# Shaping a Helical Minibinder for a Dot/Icm Substrate

A tyrosine stood out at this site: it was the only loop residue in a surface otherwise built from helices, and it lay beside a nonpolar patch bordered by lysines and glutamines. It belonged to the target, a Dot/Icm secretion system substrate from Legionellaceae.

Target sequence: MTTSSNEFAALVNQLHETPNDPAIKAAVVKHLPKMLALAQDNPMALYHLAHIYPPNSSQYKQTMRQSANLGCTNAMLVMCQILAKTNDANDLKKAVHYLGMIQKSNDSYIKEQAQKLVKDRPSLARTMNEQAKPKLYNNIHQFFTRVPEKEVNNKYIEAVACKI

The binder had 70 residues and met the target with two helices.

Starting design: QLKKLQNILLLLSALYDFASDVDKEVYKSGVRNGADPGALQEDLSTIRAFMREFKRQMAELRRQRKEAKQ

In silico complex, binder last:
């Protein structure tokens, strides 16, 4: 469970510090079957496995995306960081999607880290605010289906932008 | 759904290549990992078994999609 994942994460960190150490490499290989078995049901295991790949590789990104989409909040944050780095408008919109997933989670640590990311990246903060504002001005069709949740949702989005 | 399995197979393929390279390195440098030159072969076999199972799941999903088109 978490003990095997923590051991694997530590081994991968050691591998990155000493990438040519045959003993560390062999230890990583011996842990792969356990991590692959966990990854069938555990998105955190996918998060840890992704770190075998070089940073910024397509395999790293694809594995992180899968982990995030299955519910790993650590991976959701990584996806935000990757997507926001390009400053591309479509990538920023995808990053805002992952910010929404983080905010719906119960992970207070990752929420705090996401707040720091938004604070440090004005383009991401701007995109988050732009996607929130157009929904607030469509009043006529909402009049007959209006619920208090839409008012709370507006405050929620603004609070995320201020705290992230 | 097929996209998710394809991504897992890419992960497994890259992990197998990594493990295979490590196995070769251990062989060349002599026995350093438990004094057994085949110490990693069981782990490689397990990774191959995962690859085989995910390929089987993809074939089943493809079959189900062909049946749904009828």
């Amino acid at each position: 469970m978490t003990t095997s994942s923590n051991e694997f994460a530590a081994l991968v960190n050691q591998l990155h510090e000493t990438p040519n150490d045959p003993a560390i490499k062999a230890a990583v290989v011996k842990h792969l079957p356990k991590m692959l078995a966990l990854a069938q049901d555990n998105p955190m295991a996918l998060y840890h496995l992704a770190h075998i790949y070089p940073p910024n590789s397509s395999q790293y990104k694809q594995t992180m995306r899968q982990s995030a989409n299955l519910g790993c909040t650590n991976a959701m944050l990584v996806m935000c960081q990757i997507l926001a780095k390009t400053n591309d408008a479509n990538d920023l919109k995808k990053a805002v999607h992952y910010l929404g997933m983080i905010q719906k989670s119960n992970d207070s640590y990752i929420k705090e880290q996401a707040q720091k990311l938004v604070k440090d990246r004005p383009s991401l903060a701007r995109t988050m605010n732009e996607q929130a504002k157009p929904k607030l001005y469509n009043n006529i069709h909402q009049f007959f289906t209006r619920v208090p949740e839409k008012e709370v949702n507006n405050k929620y989005i603004e609070a995320v932008a201020c705290k992230i | 759904q097929l996209k998710k399995l394809q991504n897992i197979l890419l992960l497994l393929s890259a992990l197998y290549d990594f493990a295979s390279d490590v196995d070769k390195e251990v062989y060349k440098s002599g026995v350093r990992n438990g004094a057994d030159p085949g110490a990693l072969q069981e782990d490689l076999s397990t990774i191959r078994a995962f690859m085989r199972e995910f390929k089987r799941q993809m074939a089943e999903l493809r079959r189900q999609r062909k049946e749904a088109k009828q």

The structures and outcomes here were computed rather than measured, each predicted gain or loss coming from how a model rated that variant's interface. Every round altered the best design so far, called the template.

## Round 1

Together, F18→L, L40→I and D43→M were predicted to be strongly deleterious. In the starting design, binder F18 lay against target V28, V29 and I52, while binder L40 met target V29 and K30. Binder D43 touched target P33 and formed a salt bridge with K30. The variant could not be placed reliably on the target, and no single change could be blamed. The starting design remained the template.

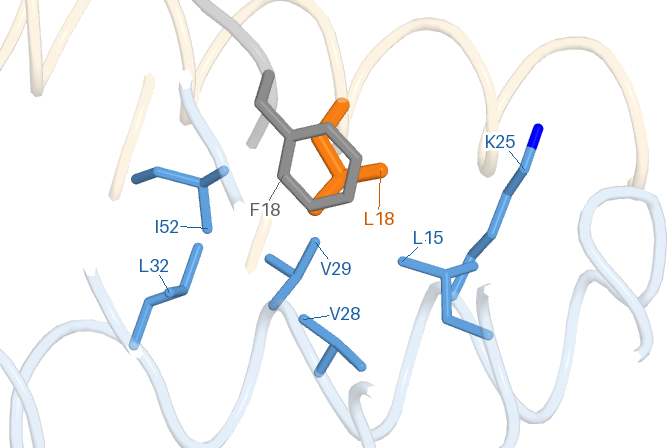
F18→L near target V28, V29 and I52, with the old side chain gray, the new one orange and target residues blue. Each close-up shows one of several predicted models, with close polar atoms joined by dashes; the text counts only contacts that most of the models share.

## Round 2

L12→V, in the binder's first helix, gave a large predicted gain. Both side chains touched target L36, but new contacts appeared on the second helix, where binder F50 reached target P33 and binder F54 reached target Q40. The shorter valine may have let that helix settle closer while preserving the nonpolar contact. V12 was carried forward.

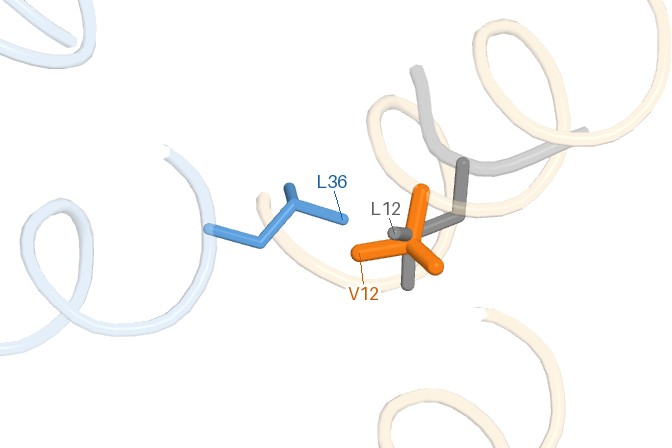
L12→V beside target L36.

## Round 3

A large predicted loss followed E25→G. The binder's glutamate had rested against target K25 and paired with its charge; with glycine, no dependable binding pose emerged. Glycine both removes the side chain and tends to destabilize helices, so either effect could have contributed. The template kept E25.

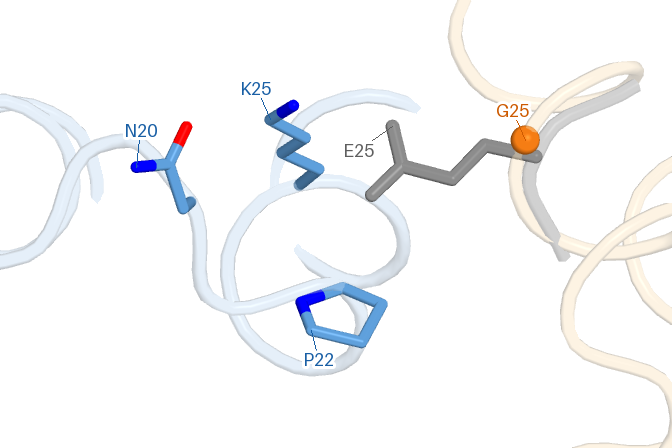
E25→G near target N20, P22 and K25.

## Round 4

L40→Y was predicted to be neutral. The leucine, on the binder's second helix, had touched target A26, V29 and K30, whereas the tyrosine found no lasting partner. The binder shifted, giving up second-helix contacts with target K30 and P33 and adding first-helix contacts with target L36, L46 and Y53. These exchanges apparently balanced, and L40 stayed.

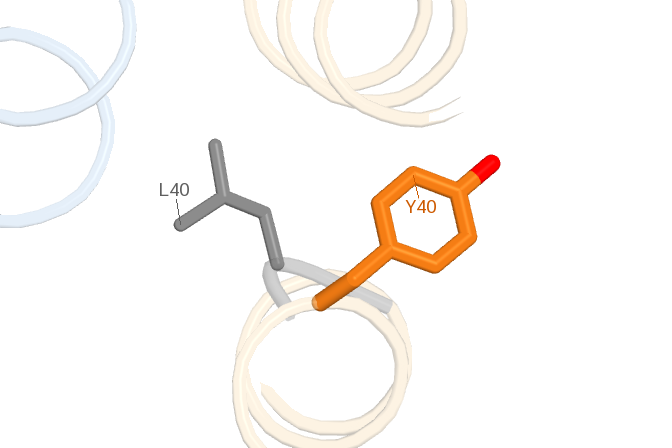
L40→Y, with the old binder superimposed on the new pose.

## Round 5

I8→R was predicted to be beneficial. The isoleucine, early in the binder's first helix, had only grazed target Q66. Arginine hydrogen-bonded to that glutamine and to the backbone of target A39, and also lay against target L46. Its long aliphatic stem and polar tip probably suited this mixed edge of the site. Although the contacts added in round 2 disappeared, R8 joined the template.

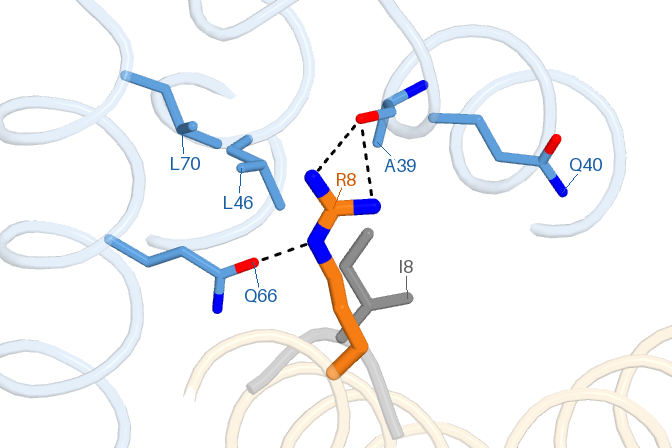
I8→R among target A39, L46 and Q66.

## Round 6

The combination of F18→Y, V26→E and R32→V brought a large predicted loss. Binder F18 had covered target V28 and V29, binder V26 had brushed target P22 and A26, and binder R32 had made no consistent contact. The variant had no trustworthy pose. Burying a hydroxyl or a charge against nonpolar residues might have been costly, but the changes were not separated, and none was kept.

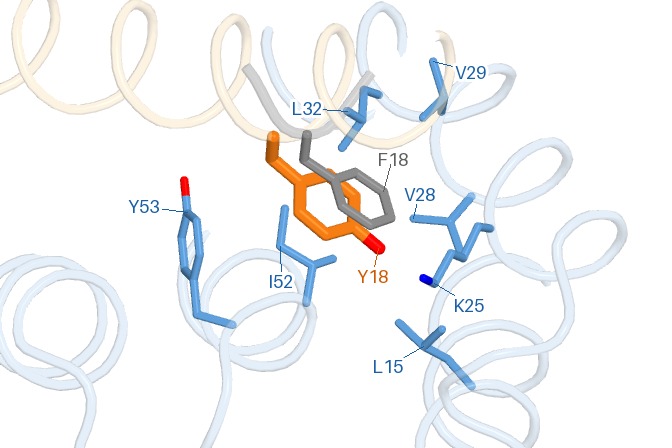
F18→Y near target V28, V29, L32 and I52.

## Round 7

With D43→T, predicted binding was essentially unchanged. Threonine gave up the salt bridge to target K30 and instead touched target V29 and P33. Binder F18 also lost target V28, and a backbone hydrogen bond between binder A39 and target K30 disappeared. The salt bridge thus seemed replaceable, though the template retained D43.

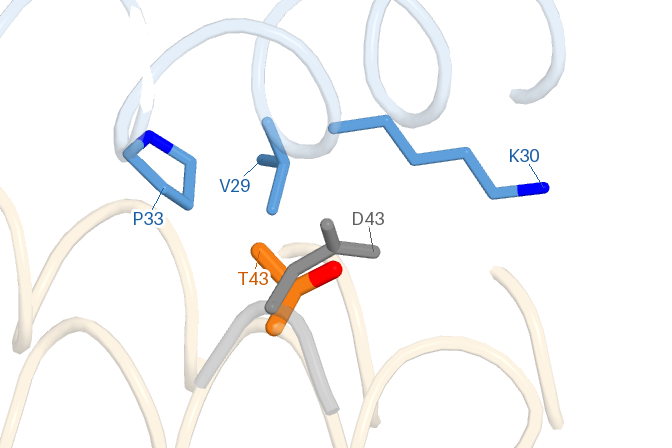
D43→T beside target V29, K30 and P33.

## Round 8

L15→W was predicted to be highly deleterious. Binder L15 had nestled among target L32, L36, I52 and Y53 at the center of the interface, and the tryptophan variant yielded no credible complex. Its double ring was probably too bulky for a space that fitted leucine. The change was dropped.

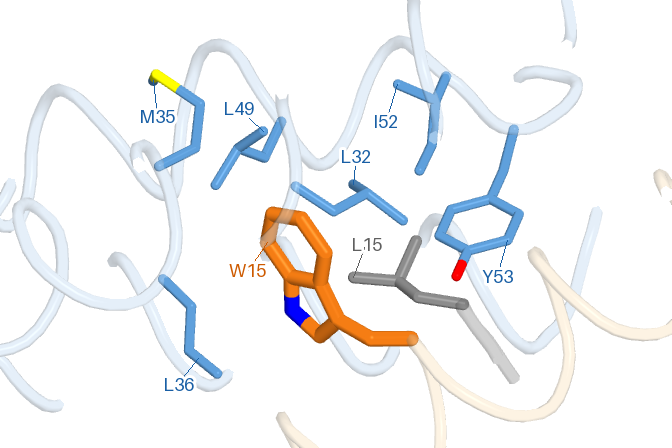
L15→W among target L32, L36, I52 and Y53.

## Round 9

Made together, E25→D, V26→F and D43→Q were predicted to be neutral. Binder D25 preserved the salt bridge to target K25, and binder F26 leaned on target P22 and A26, while binder Q43 made no stable contact. The pose shifted, bringing binder R8 to target L36 and Q40 and taking binder L11 away from target Y53 and T63. A shorter acid appeared adequate at position 25, at least in this company. The template stayed as it was.

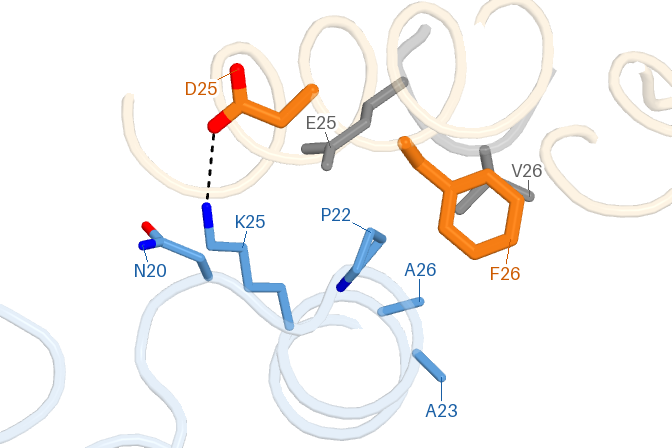
E25→D and V26→F near target P22, K25 and A26.

## Round 10

D43→L, I47→L and F50→I, all on the second helix, produced a steep predicted loss. Binder L43 touched target P33 but could not pair with K30. At position 47, contact with target L32, P33 and L36 dwindled to a glancing touch on L36, and position 50 let go of target L36 and A37. The thinner nonpolar contact plausibly mattered, although each change's share was unknown. All were discarded.

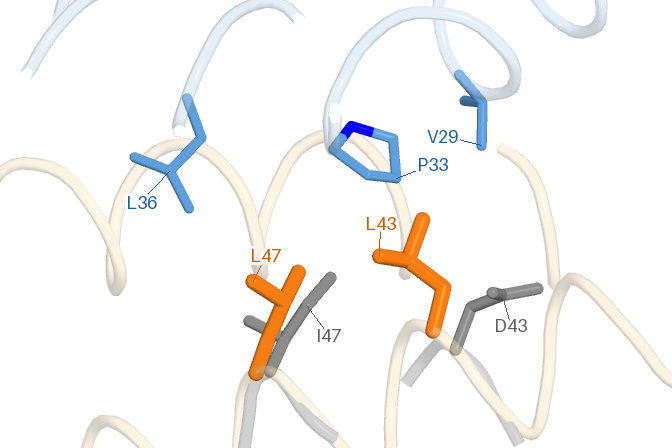
D43→L and I47→L near target V29, P33 and L36, with the old binder overlaid on the new pose.

## Round 11

Alone, F50→V was predicted to be deleterious. The phenylalanine had reached target L36 and A37, whereas valine made no persistent contact. In this pose the smaller side chain seemed too short to span the gap, and the template kept F50.

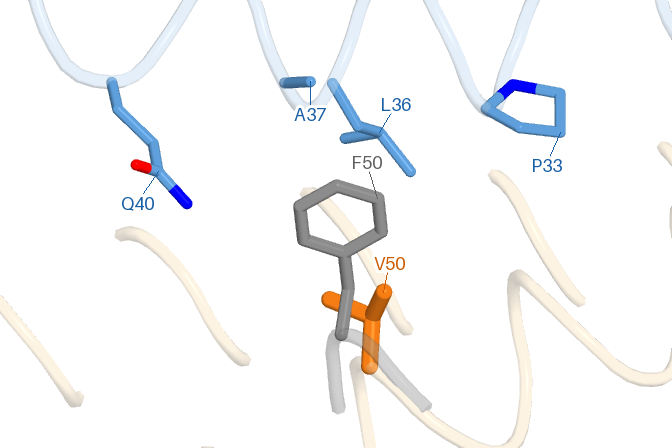
F50→V near target P33, L36, A37 and Q40.

## Round 12

A predicted gain came from A14→N. The alanine had simply rested against target Y53. Binder N14 made a backbone hydrogen bond with that tyrosine, touched target Q59 and hydrogen-bonded to target Q62, suggesting that an amide suited this glutamine-rich rim. The binder also shifted: its R8 engaged target L36 and Q40, and its L11 left target Y53 and T63. This variant, with its altered pose, became the template.

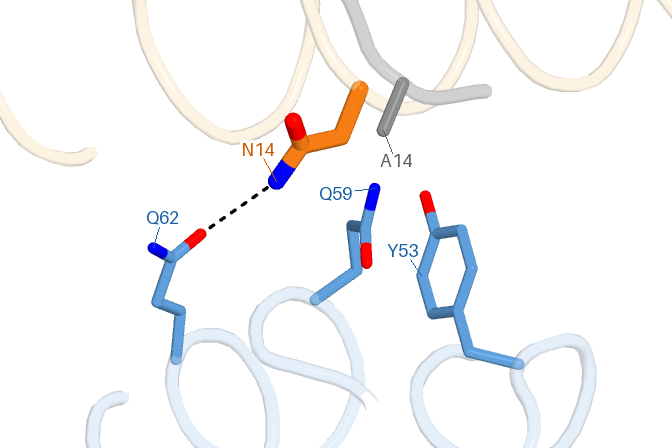
A14→N beside target Y53, Q59 and Q62.

## Round 13

F18→D was predicted to be severely deleterious. In the template, the ring sat among target V28, V29, L32, I52 and Y53. Aspartate held none of these contacts, and the binder adopted a different pose. A small charged group was presumably a poor substitute in so nonpolar a pocket. F18 was retained.

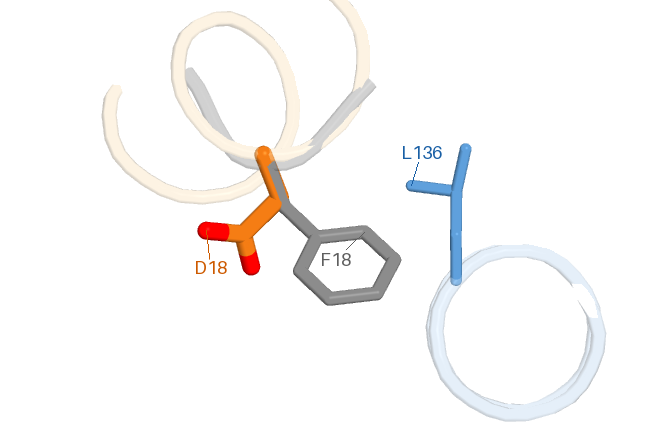
F18→D with target L136, the old binder superimposed on the new pose.

## Round 14

F50→V, now made on the template containing N14, was predicted to be neutral. Here binder F50 lay against target V29, K30 and P33, and valine found target L36 instead. Binder L15 gained contacts with target L49 and Y53, while binder R8 lost its hold on target L36 but hydrogen-bonded to Q40. The contrast with round 11 suggested that the cost of a smaller side chain depended on the pose. The template was unchanged.

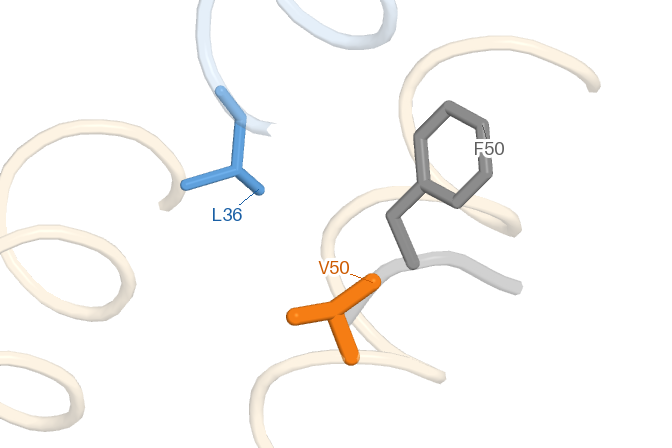
F50→V beside target L36, with the old binder overlaid on the new pose.

## Round 15

Combining L10→H, F50→Y and Q57→V led to a large predicted loss. Binder position 10 lost its contact with target Q62, and position 57 its faint one with target L36. The ring at position 50 moved from target V29, K30 and P33 to L36 and A37, while binder R8 and V12 both lost target L36. New contacts by binder L11 and L15 apparently did not compensate. The loss could not be traced to one change, and none was adopted.

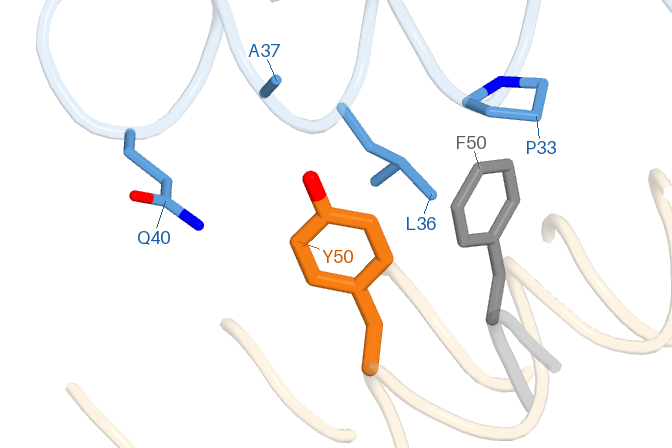
F50→Y near target P33, L36 and A37, with the old binder superimposed on the new pose.

## Round 16

F50→S was predicted to be deleterious. Serine surrendered the ring's contacts with target V29, K30 and P33 and only skimmed target L36. Binder A39 and L40 regained contacts, but binder R8 lost target L36 and binder F18 lost target L32. Since valine had been tolerated on this template, serine was probably too small or too polar. It was not kept.

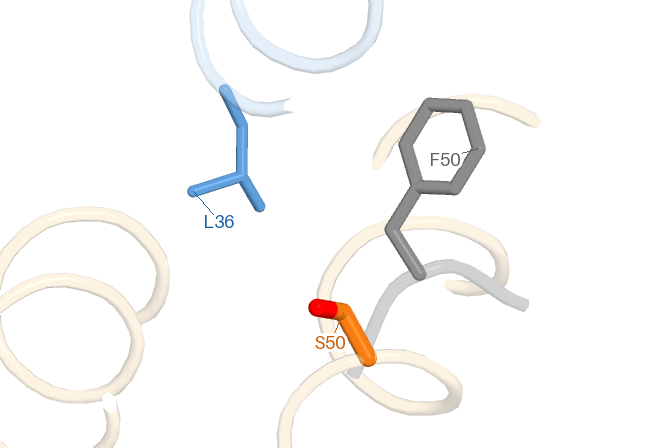
F50→S beside target L36, with the old binder overlaid on the new pose.

## Round 17

K3→Q, K28→E and F50→V together gave a predicted gain. Binder V50 maintained contact with target V29 and P33, though not K30. Binder positions 3 and 28 had no regular partner before or after, so the contacts did not explain the result. Because F50→V alone had been neutral on this template, the gain probably required one or both lysine replacements, perhaps because less positive charge suited a site bearing target K25 and K30. All three changes were kept.

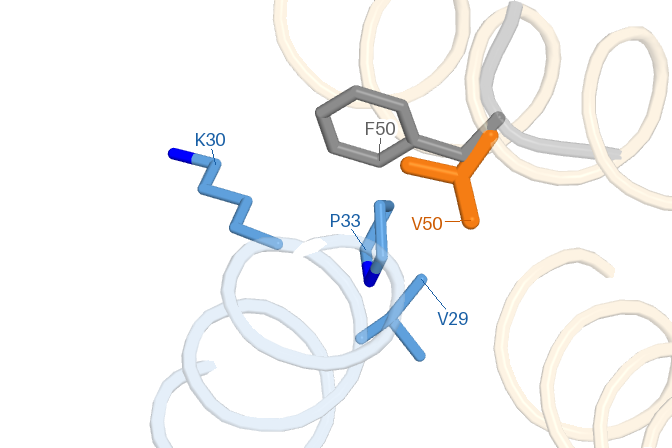
F50→V near target V29, K30 and P33.

## The best design

The round 17 variant ranked highest, with a large predicted gain over the start and a confidently modelled interface. It carried K3→Q, I8→R, L12→V, A14→N, K28→E and F50→V.

Final design: QLQKLQNRLLLVSNLYDFASDVDKEVYESGVRNGADPGALQEDLSTIRAVMREFKRQMAELRRQRKEAKQ

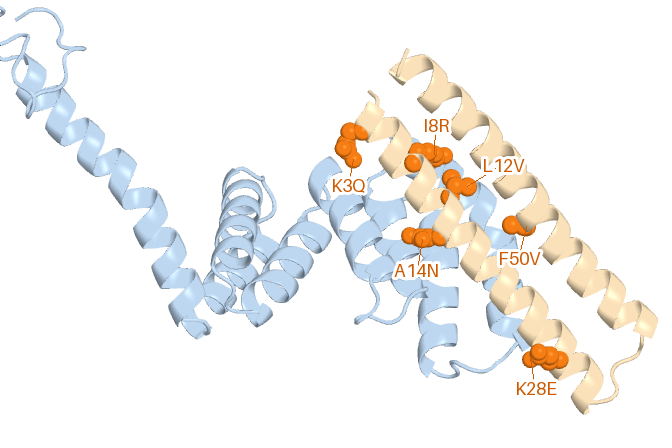
The whole final complex, with the target pale blue, the binder pale orange and side chains that differ from the start as orange spheres.

## What this target wanted from a binder

The predictions favored a closely fitted nonpolar face on the binder's first helix. Binder L11, V12, L15, F18, A19 and V22 covered the patch around target V28, V29, L32, L36 and I52. Size appeared to matter: valine did far better than leucine at position 12, and leucine far better than tryptophan at 15. Every variant lacking F18 fared much worse, although only aspartate was tested alone.

Around that core, the predictions favored polar side chains matched to the rim. These were arginine at position 8, reaching the target backbone; asparagine at 14, beside target Y53 and Q62; and an acidic residue at 25, opposite target K25.

On the second helix, binder I47, V50 and F54 supplied nonpolar contact across target V29, L32, P33 and L36. Position 50 did best with phenylalanine or, once N14 was present, valine, while positions 40 and 43 tolerated some substitution. The predictions argued against extra bulk at 15, a negative charge at 18, glycine at 25 and a small polar residue at 50.